Student: How does an antibody cover a patch of exposed hydrophobic side chains when charges of both signs surround it? That is the problem at this site on a TusA family sulfurtransferase from Acetobacteraceae.

The target sequence is: MLKSMSDQPDQQLDIRSETCPMTFVRTRLKLDRMAKGELLEVLYAGEEPARNLPKTATEQGHAVILHEEGRLIIRKG

The starting antibody Fv is: VH: QVQLQQSGPRLVRPSQTLSLTCAISGDLVNKYLTVWSWIRQSPSRGLEWLGRTSYSSRWNNDYAVSVKSRITVNPDTSRNQFTLQLNSVTPEDTALYYCARVDIIRRRDYFDYWGQGTLVTVSS VL: QSALTQPASVSGSPGQSITISCTGTSSDVGILDGLTWYQQHPDKAPKVLLYYVDERPSGVSSRFSGSKSGNTASLTISGLQAEDQADYHCSSFLELIFFVFGGGTKLTVL

Modelled complex:
């Protein structure tokens, strides 16, 4: 089912084709340019980003809202 | 306006399954990144979150450790509702049961709408 | 046992200010950026007052304010009114997947 644009995260980042360190670099750069309270949806592949992206987002002061296989939802802190 | 309407039996015997339904109007149970939860309240334990279901790319369920072996929360998109099943109940499961919503997309990172509550008594 | 500790009761007189505390009992709860306060009148469901420590949803009186210091969050009610007599619950979350509530505080307005 197609979703309304008003029912989407504020930003989306697809890094499923990326590997370390670009997964972290692109995620960090995206978050750095977002306003506080904005929601970022990250699509990723692999175990390394699954372990490290939530950890680094939290260390940088953002809230990890949802983490499921291949998908991470972050609220900019 | 979102409204959560609860239904289900108010008396359940020990060892049976407690089943409750939360019917949703003004929203969809499969709305993206919306968390649908069951919470109960008793004088001795206060408010206690039991579990949730949510849809993102698939249905995701998580349950409180205290009830994880006995609980199931199921969405039903055709009826736009979600249910609680709590197996093998004891008198300690006597409580006022609520359903509630979190709307992540709209930054309502709290329970913004609650059902009316259903007092369930577990006794012989 | 709750990971969030609240006093069982607090009392105040009309026009006064009162404060209700919520203290975390573990390091996970001690990082309570998502700390939420609910008000509950008898026979009614809880209603959110504050979220993310001090953010107030539309329609909530500015008499309700919040703060955090270390591992303790506080709800302050200024200009106390009779209708403020209710139970008050703090709550926190992990990834909006797992939630915890404090034991609740009964506020009596004398």

Tutor: It has to bury the greasy surface while leaving the charges with water or a partner. Numbering here runs sequentially along each chain, not by an antibody scheme. At the start, heavy I104 rests on target L39 and I65, while light L96 and I97 cover target I65 and L66. Around them, heavy D109 pairs with target R75, and heavy R58 with target E69. Every structure is a prediction, and every binding outcome is inferred from those structures, with nothing measured.

Student: Does heavy I105Y improve binding, or is it a liability?

Tutor: It's predicted to be a large liability. The isoleucine, in CDR-H3, lies against the target loop at D7, Q8 and P9. With tyrosine there is no reliable bound arrangement, so the larger ring may not fit this loop as the starting design approaches it.

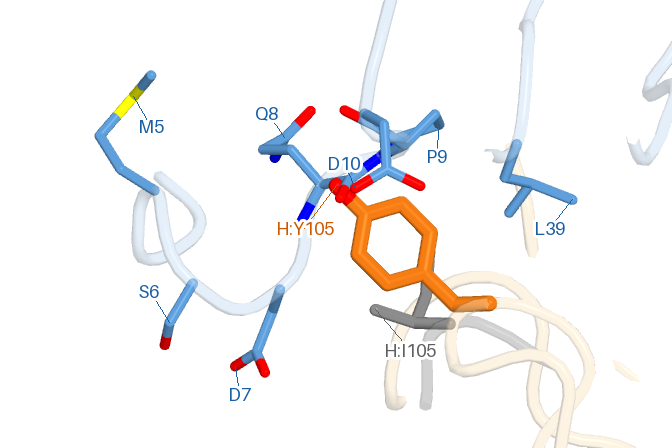
Heavy I105Y is overlaid on the earlier pose, with the old side chain gray, the new one orange, and target residues including D7, Q8 and P9 blue. Dashes in these pictures mark polar contacts in a single prediction; a bond that most other predictions lack is treated as absent in the text.

Student: Is heavy I104V with heavy I105Y an upgrade over the running best?

Tutor: No, it's a steep predicted downgrade. These neighbors originally span target L39, I65 and the D7 to P9 loop, and the variant cannot be placed with confidence. Trimming heavy 104 apparently does not make room for the tyrosine.

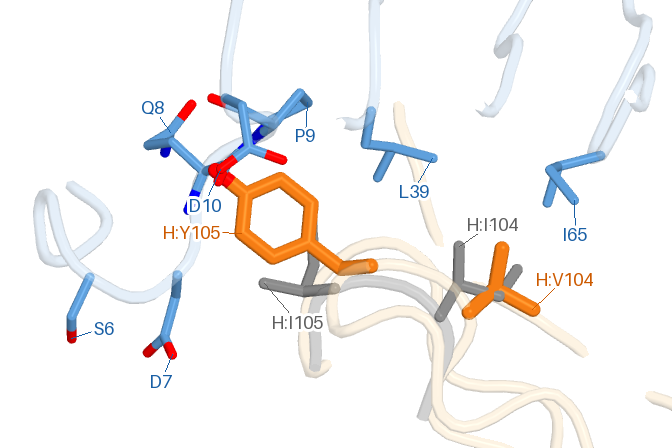
Heavy I104V and I105Y are overlaid on the earlier pose near target P9, L39 and I65.

Student: What consequence does heavy I104L have for binding?

Tutor: Predicted binding becomes much weaker. Heavy I104 touches target L39 and I65, and its backbone hydrogen bonds to target R75. Leucine is equally large but branches farther out, and it yields no dependable pose. That suggests shape matters here as well as greasiness.

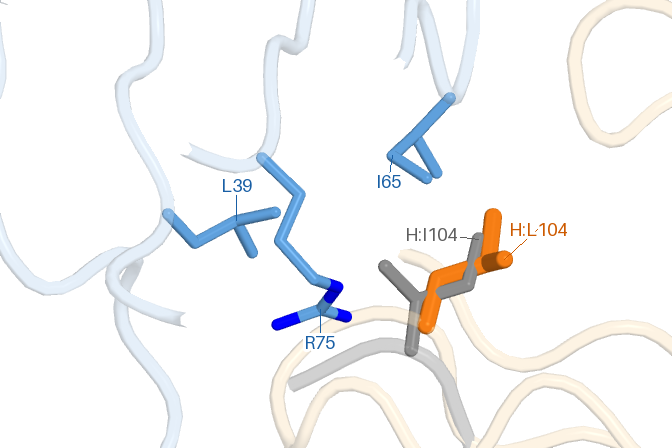
Heavy I104L is overlaid on the earlier pose beside target L39, I65 and R75.

Student: Do heavy L33R and heavy R107G help binding, or are they a liability?

Tutor: They're a serious liability in the prediction, leaving the docking uncertain. Heavy L33 in CDR-H1 sits on target I73, where a charge could be costly to bury. Heavy R107 lies against target G37 and R75, so glycine would relieve a like-charge approach but give up packing. Either edit could be responsible.

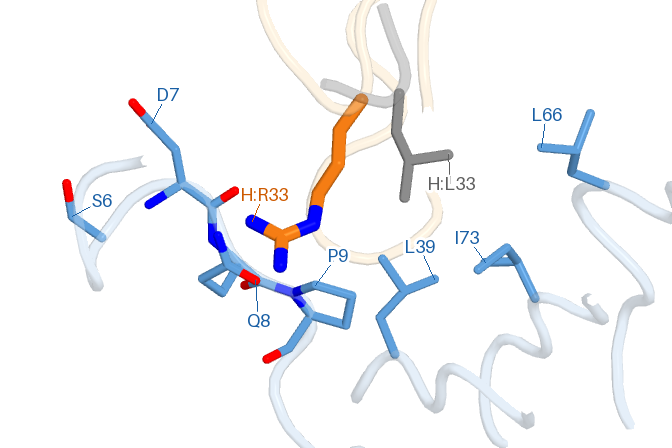
Heavy L33R is overlaid on the earlier pose near target L39, L66 and I73.

Student: Is heavy D109R with light E95Y an upgrade?

Tutor: No, it's a major computed downgrade, with no convincing complex. Reversing heavy D109 would turn its salt bridge with target R75 into repulsion. Light E95 in CDR-L3 rests on target V64, where a ring might crowd. The variant does not separate these explanations.

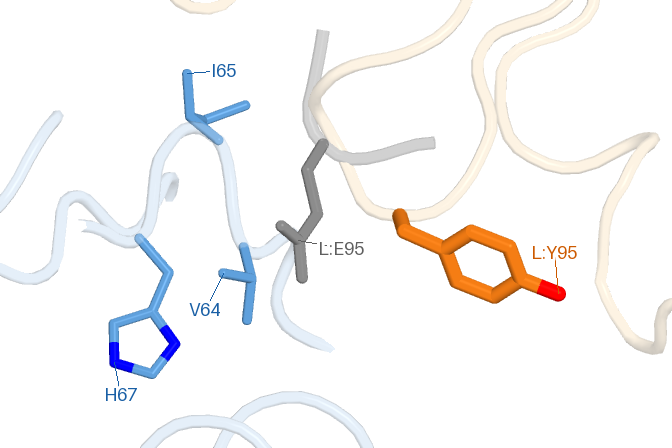
Light E95Y is overlaid on the earlier pose near target V64, I65 and H67.

Student: What does heavy I104V alone do to binding?

Tutor: Binding is predicted to weaken. Valine keeps isoleucine's branching but is a carbon shorter, so it may reach target L39 and I65 less well. Its pose is too uncertain to confirm that, and the start remains the running best.

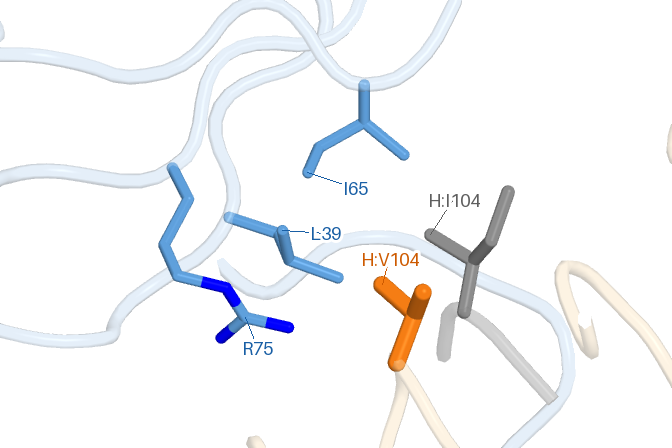
Heavy I104V is shown with target L39, I65 and R75.

Student: Does heavy I105Y with light F98R improve binding, or is it a liability?

Tutor: It greatly improves predicted binding, and both edits carry forward. The binder shifts, and heavy 105 trades the target's D7 to P9 loop for target L39, a hydrophobic partner for its ring. Heavy I104 leaves that leucine, heavy Y32 gains contact with target D7, and heavy S56 swaps a hydrogen bond to target E68 for a backbone one to target R71.

Since the tyrosine alone fares badly, light F98R makes the difference in this pairing. Neither residue at light 98 holds a steady target contact, so its effect may be indirect, perhaps through the seating of the loops.

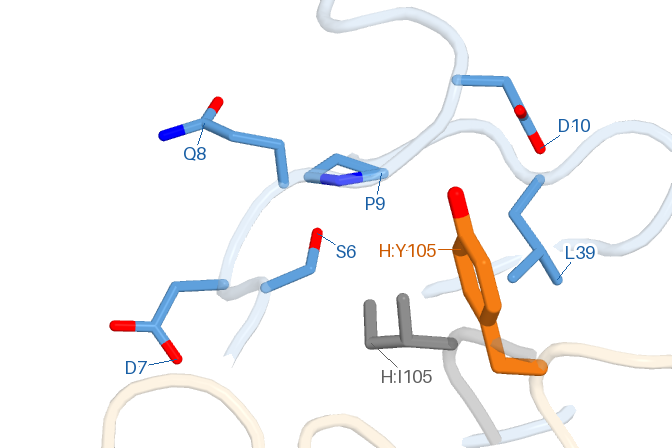
Heavy I105Y is shown with target D7, Q8, P9 and L39.

Student: Is light G34T an upgrade over the new running best?

Tutor: No, it's a large predicted downgrade. The CDR-L1 glycine has no lasting target contact, and threonine only grazes target A63. The pose moves, and despite some new contacts, hydrogen bonds vanish from light Y52 to target R75, light E95 to target V64, and heavy S56 to target R71. Glycine's small size or backbone freedom may support that arrangement.

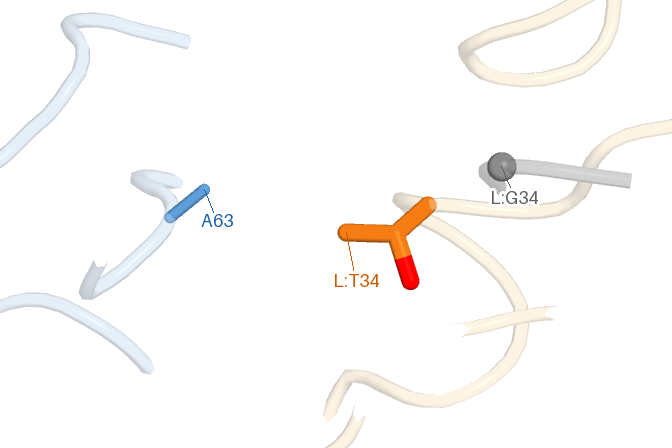
Light G34T is shown beside target A63.

Student: What consequence does heavy S57R have?

Tutor: Essentially none; modelled binding is unchanged, and the edit is not kept. The CDR-H2 serine just brushes target R71. Arginine lies against target E41 and R71, making a salt bridge with the first while nearing the second's positive charge. Attraction and repulsion may cancel.

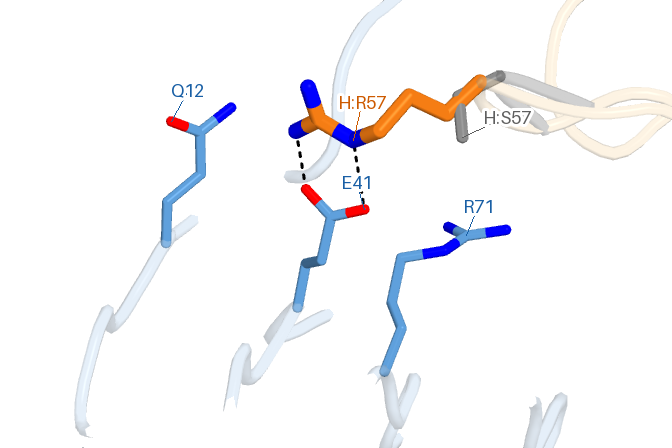
Heavy S57R is shown with target Q12, E41 and R71.

Student: Does heavy S54V improve binding, or is it a liability?

Tutor: It improves predicted binding and joins the running best. The CDR-H2 serine has no stable partner on the target, whereas valine lightly touches target L66, and light I97 now settles against that leucine too. A small nonpolar side chain plausibly helps enclose this hydrophobic spot.

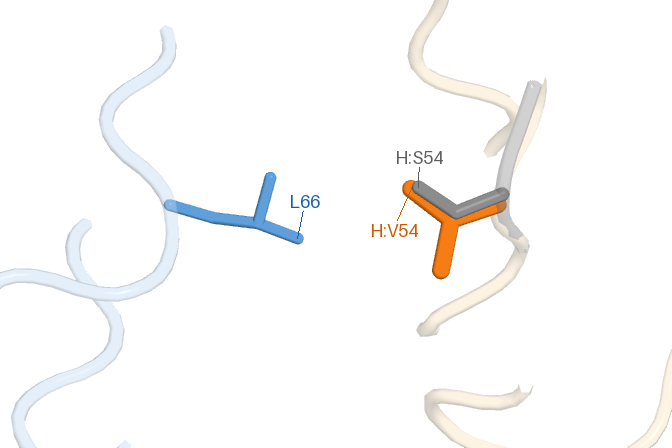
Heavy S54V is shown beside target L66.

Student: Is light L96T an upgrade?

Tutor: No, it's a sideways move in the prediction, so leucine stays. Threonine gives up packing against target L66 but preserves the main-chain hydrogen bond with target V64. The leucine side chain seems dispensable while that backbone pairing holds.

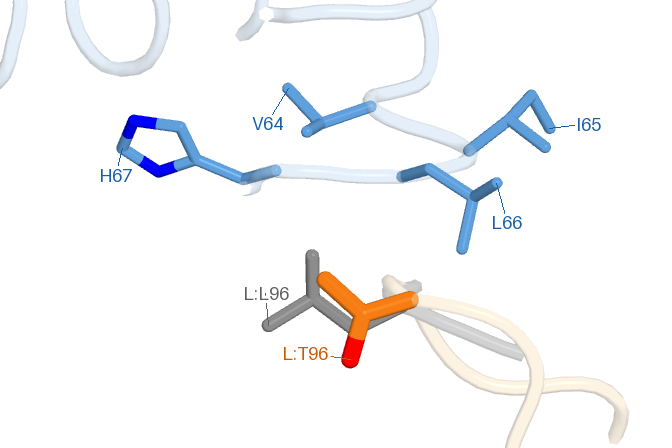
Light L96T is shown along target V64, I65, L66 and H67.

Student: What happens to binding with heavy R58K and light L96N?

Tutor: Computed binding stays about the same, and neither is kept. Lysine retains the salt bridge heavy R58 now makes with target E68, losing both the packing there and the close approach to target R71. Asparagine leaves target L66, moves its backbone pairing from target V64 to I65, and bonds to the backbone of target H67. Light E95 meanwhile loses hydrogen bonds to target T58 and V64, so gains and losses may balance.

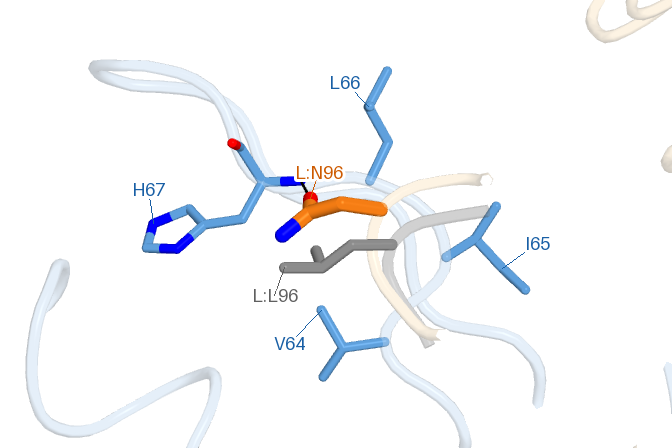
Light L96N is shown along target V64, I65, L66 and H67.

Student: Do heavy V54P and heavy S56D improve binding, or are they a liability?

Tutor: They're a severe predicted liability, with no trustworthy pose. Proline replaces the valine beside target L66 and may distort CDR-H2. Aspartate replaces a serine bonded to target R71, and although that looks complementary, target E68 and E69 are nearby and could repel it. Neither edit can be singled out.

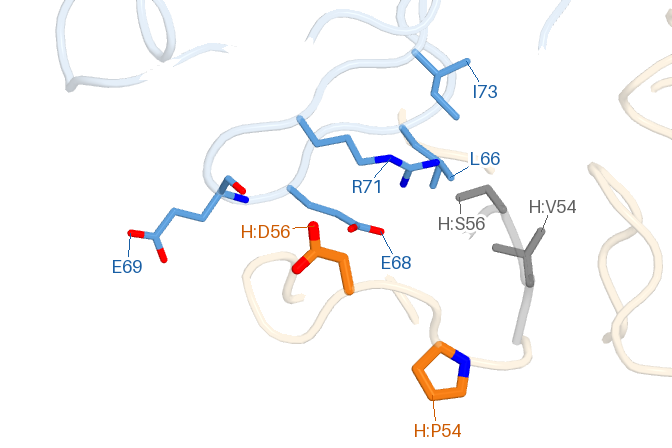
Heavy V54P and S56D are overlaid on the earlier pose near target L66, E68, E69 and R71.

Student: Is heavy R58K with heavy R106K an upgrade?

Tutor: No, it's predicted to be a sideways move, and both arginines stay. Heavy K58 still touches target E68, this time without a salt bridge, and avoids target R71. Heavy 106 loses only a glancing contact with target L2. Both positions seem to tolerate either positive side chain.

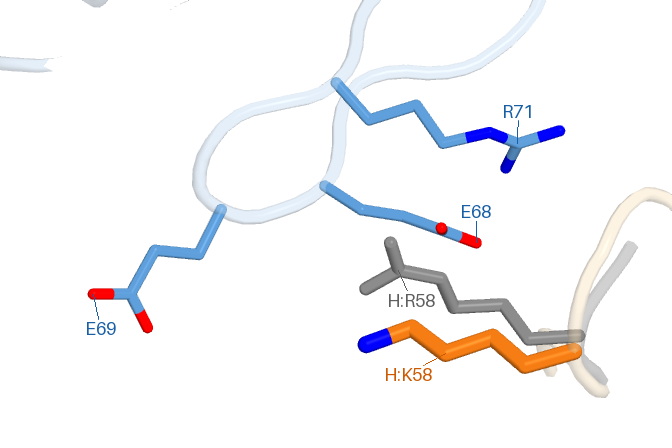
Heavy R58K is shown with target E68, E69 and R71.

Student: What consequence do heavy Y32R and heavy R108A have?

Tutor: Binding is expected to weaken. The CDR-H1 tyrosine spreads across target S6 through P9, while arginine abandons that loop and approaches the positive target R71. Heavy R58 also loses its salt bridge to target E68, though heavy S57 gains hydrogen bonds there. Losing the ring is a plausible cause, but heavy 108, with no steady target contact before or after, could matter indirectly.

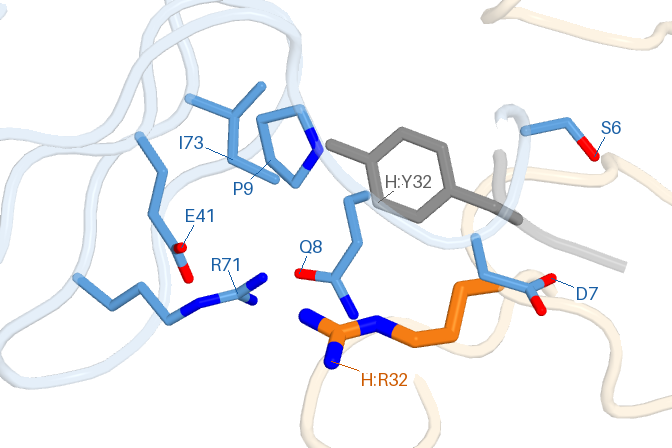
Heavy Y32R is shown with target S6 through P9, E41 and R71.

Student: Do heavy L28S and heavy I104V improve binding, or are they a liability?

Tutor: They improve predicted binding, and both carry forward. Heavy 28 has no persistent target contact either way, heavy 104 keeps its backbone bond to target R75, and heavy Y32 loses touch with target S6. These contacts don't explain the gain. Valine is unfavorable in the starting design, so either the shifted pose changes what suits heavy 104, or heavy L28S outweighs its cost.

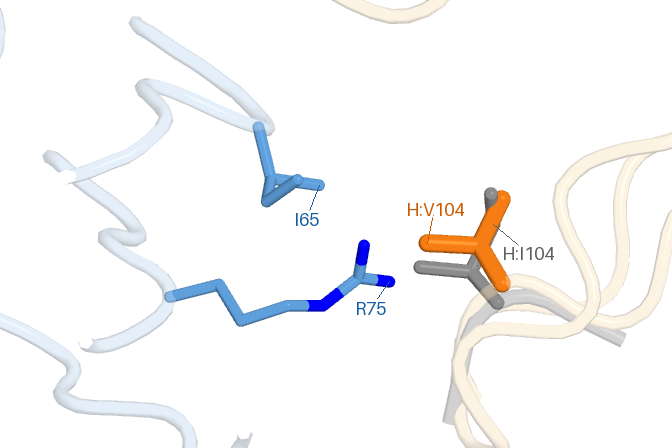
Heavy I104V is shown with target I65 and R75.

Student: Is heavy S56Y an upgrade over the running best?

Tutor: No, it's a sharp predicted downgrade. Serine hydrogen bonds to target R71, and the tyrosine variant finds no reliable placement. Its hydroxyl sits at the far end of a bulky ring, which probably cannot serve in the same space.

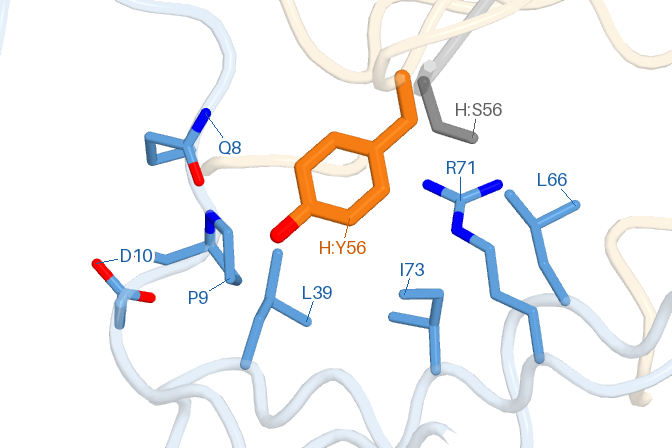
Heavy S56Y is overlaid on the earlier pose near target P9, R71 and I73.

Student: Which design ranks best overall?

Tutor: The one carrying heavy L28S, S54V, I104V and I105Y with light F98R. Its predicted binding is far better than the start's, and its interface is modelled with confidence.

Its sequence is: VH: QVQLQQSGPRLVRPSQTLSLTCAISGDSVNKYLTVWSWIRQSPSRGLEWLGRTVYSSRWNNDYAVSVKSRITVNPDTSRNQFTLQLNSVTPEDTALYYCARVDVYRRRDYFDYWGQGTLVTVSS VL: QSALTQPASVSGSPGQSITISCTGTSSDVGILDGLTWYQQHPDKAPKVLLYYVDERPSGVSSRFSGSKSGNTASLTISGLQAEDQADYHCSSFLELIRFVFGGGTKLTVL

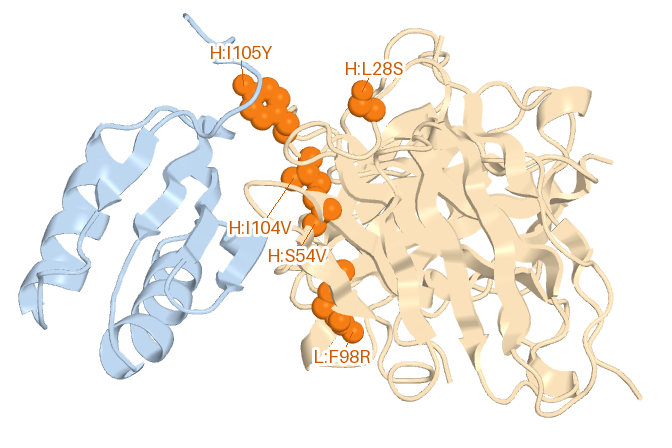
The whole final complex shows the target in pale blue and the binder in pale orange, with side chains that differ from the start as orange spheres.

Student: What does this target want from a binder?

Tutor: The predictions favor nonpolar cover over its strands: heavy L33 and Y105 on target L39, light F93 and I97 on target I65, and heavy V54 with light I97 on target L66. The tyrosine at heavy 105 is favored only in designs that also have light R98. Another ring, heavy Y32, covers the target's D7 to P9 loop.

At the rim, they favor an acid at heavy 109 for target R75, a small hydrogen-bonding residue at heavy 56 for target R71, and arginine or lysine at heavy 58 for target E68. Light E95 bonds to target T58 and V64. Heavy 104 and light 96 bond through their backbones, with a beta-branched side chain favored at the former and more latitude at the latter.

They argue against bulk at heavy 56 and threonine in place of light G34. Less certainly, since the edits come in pairs, they discourage arginine at heavy 32, 33 or 109, proline at heavy 54 and aspartate at heavy 56. On a rim this mixed, a new salt bridge may add little when a like charge sits beside its partner.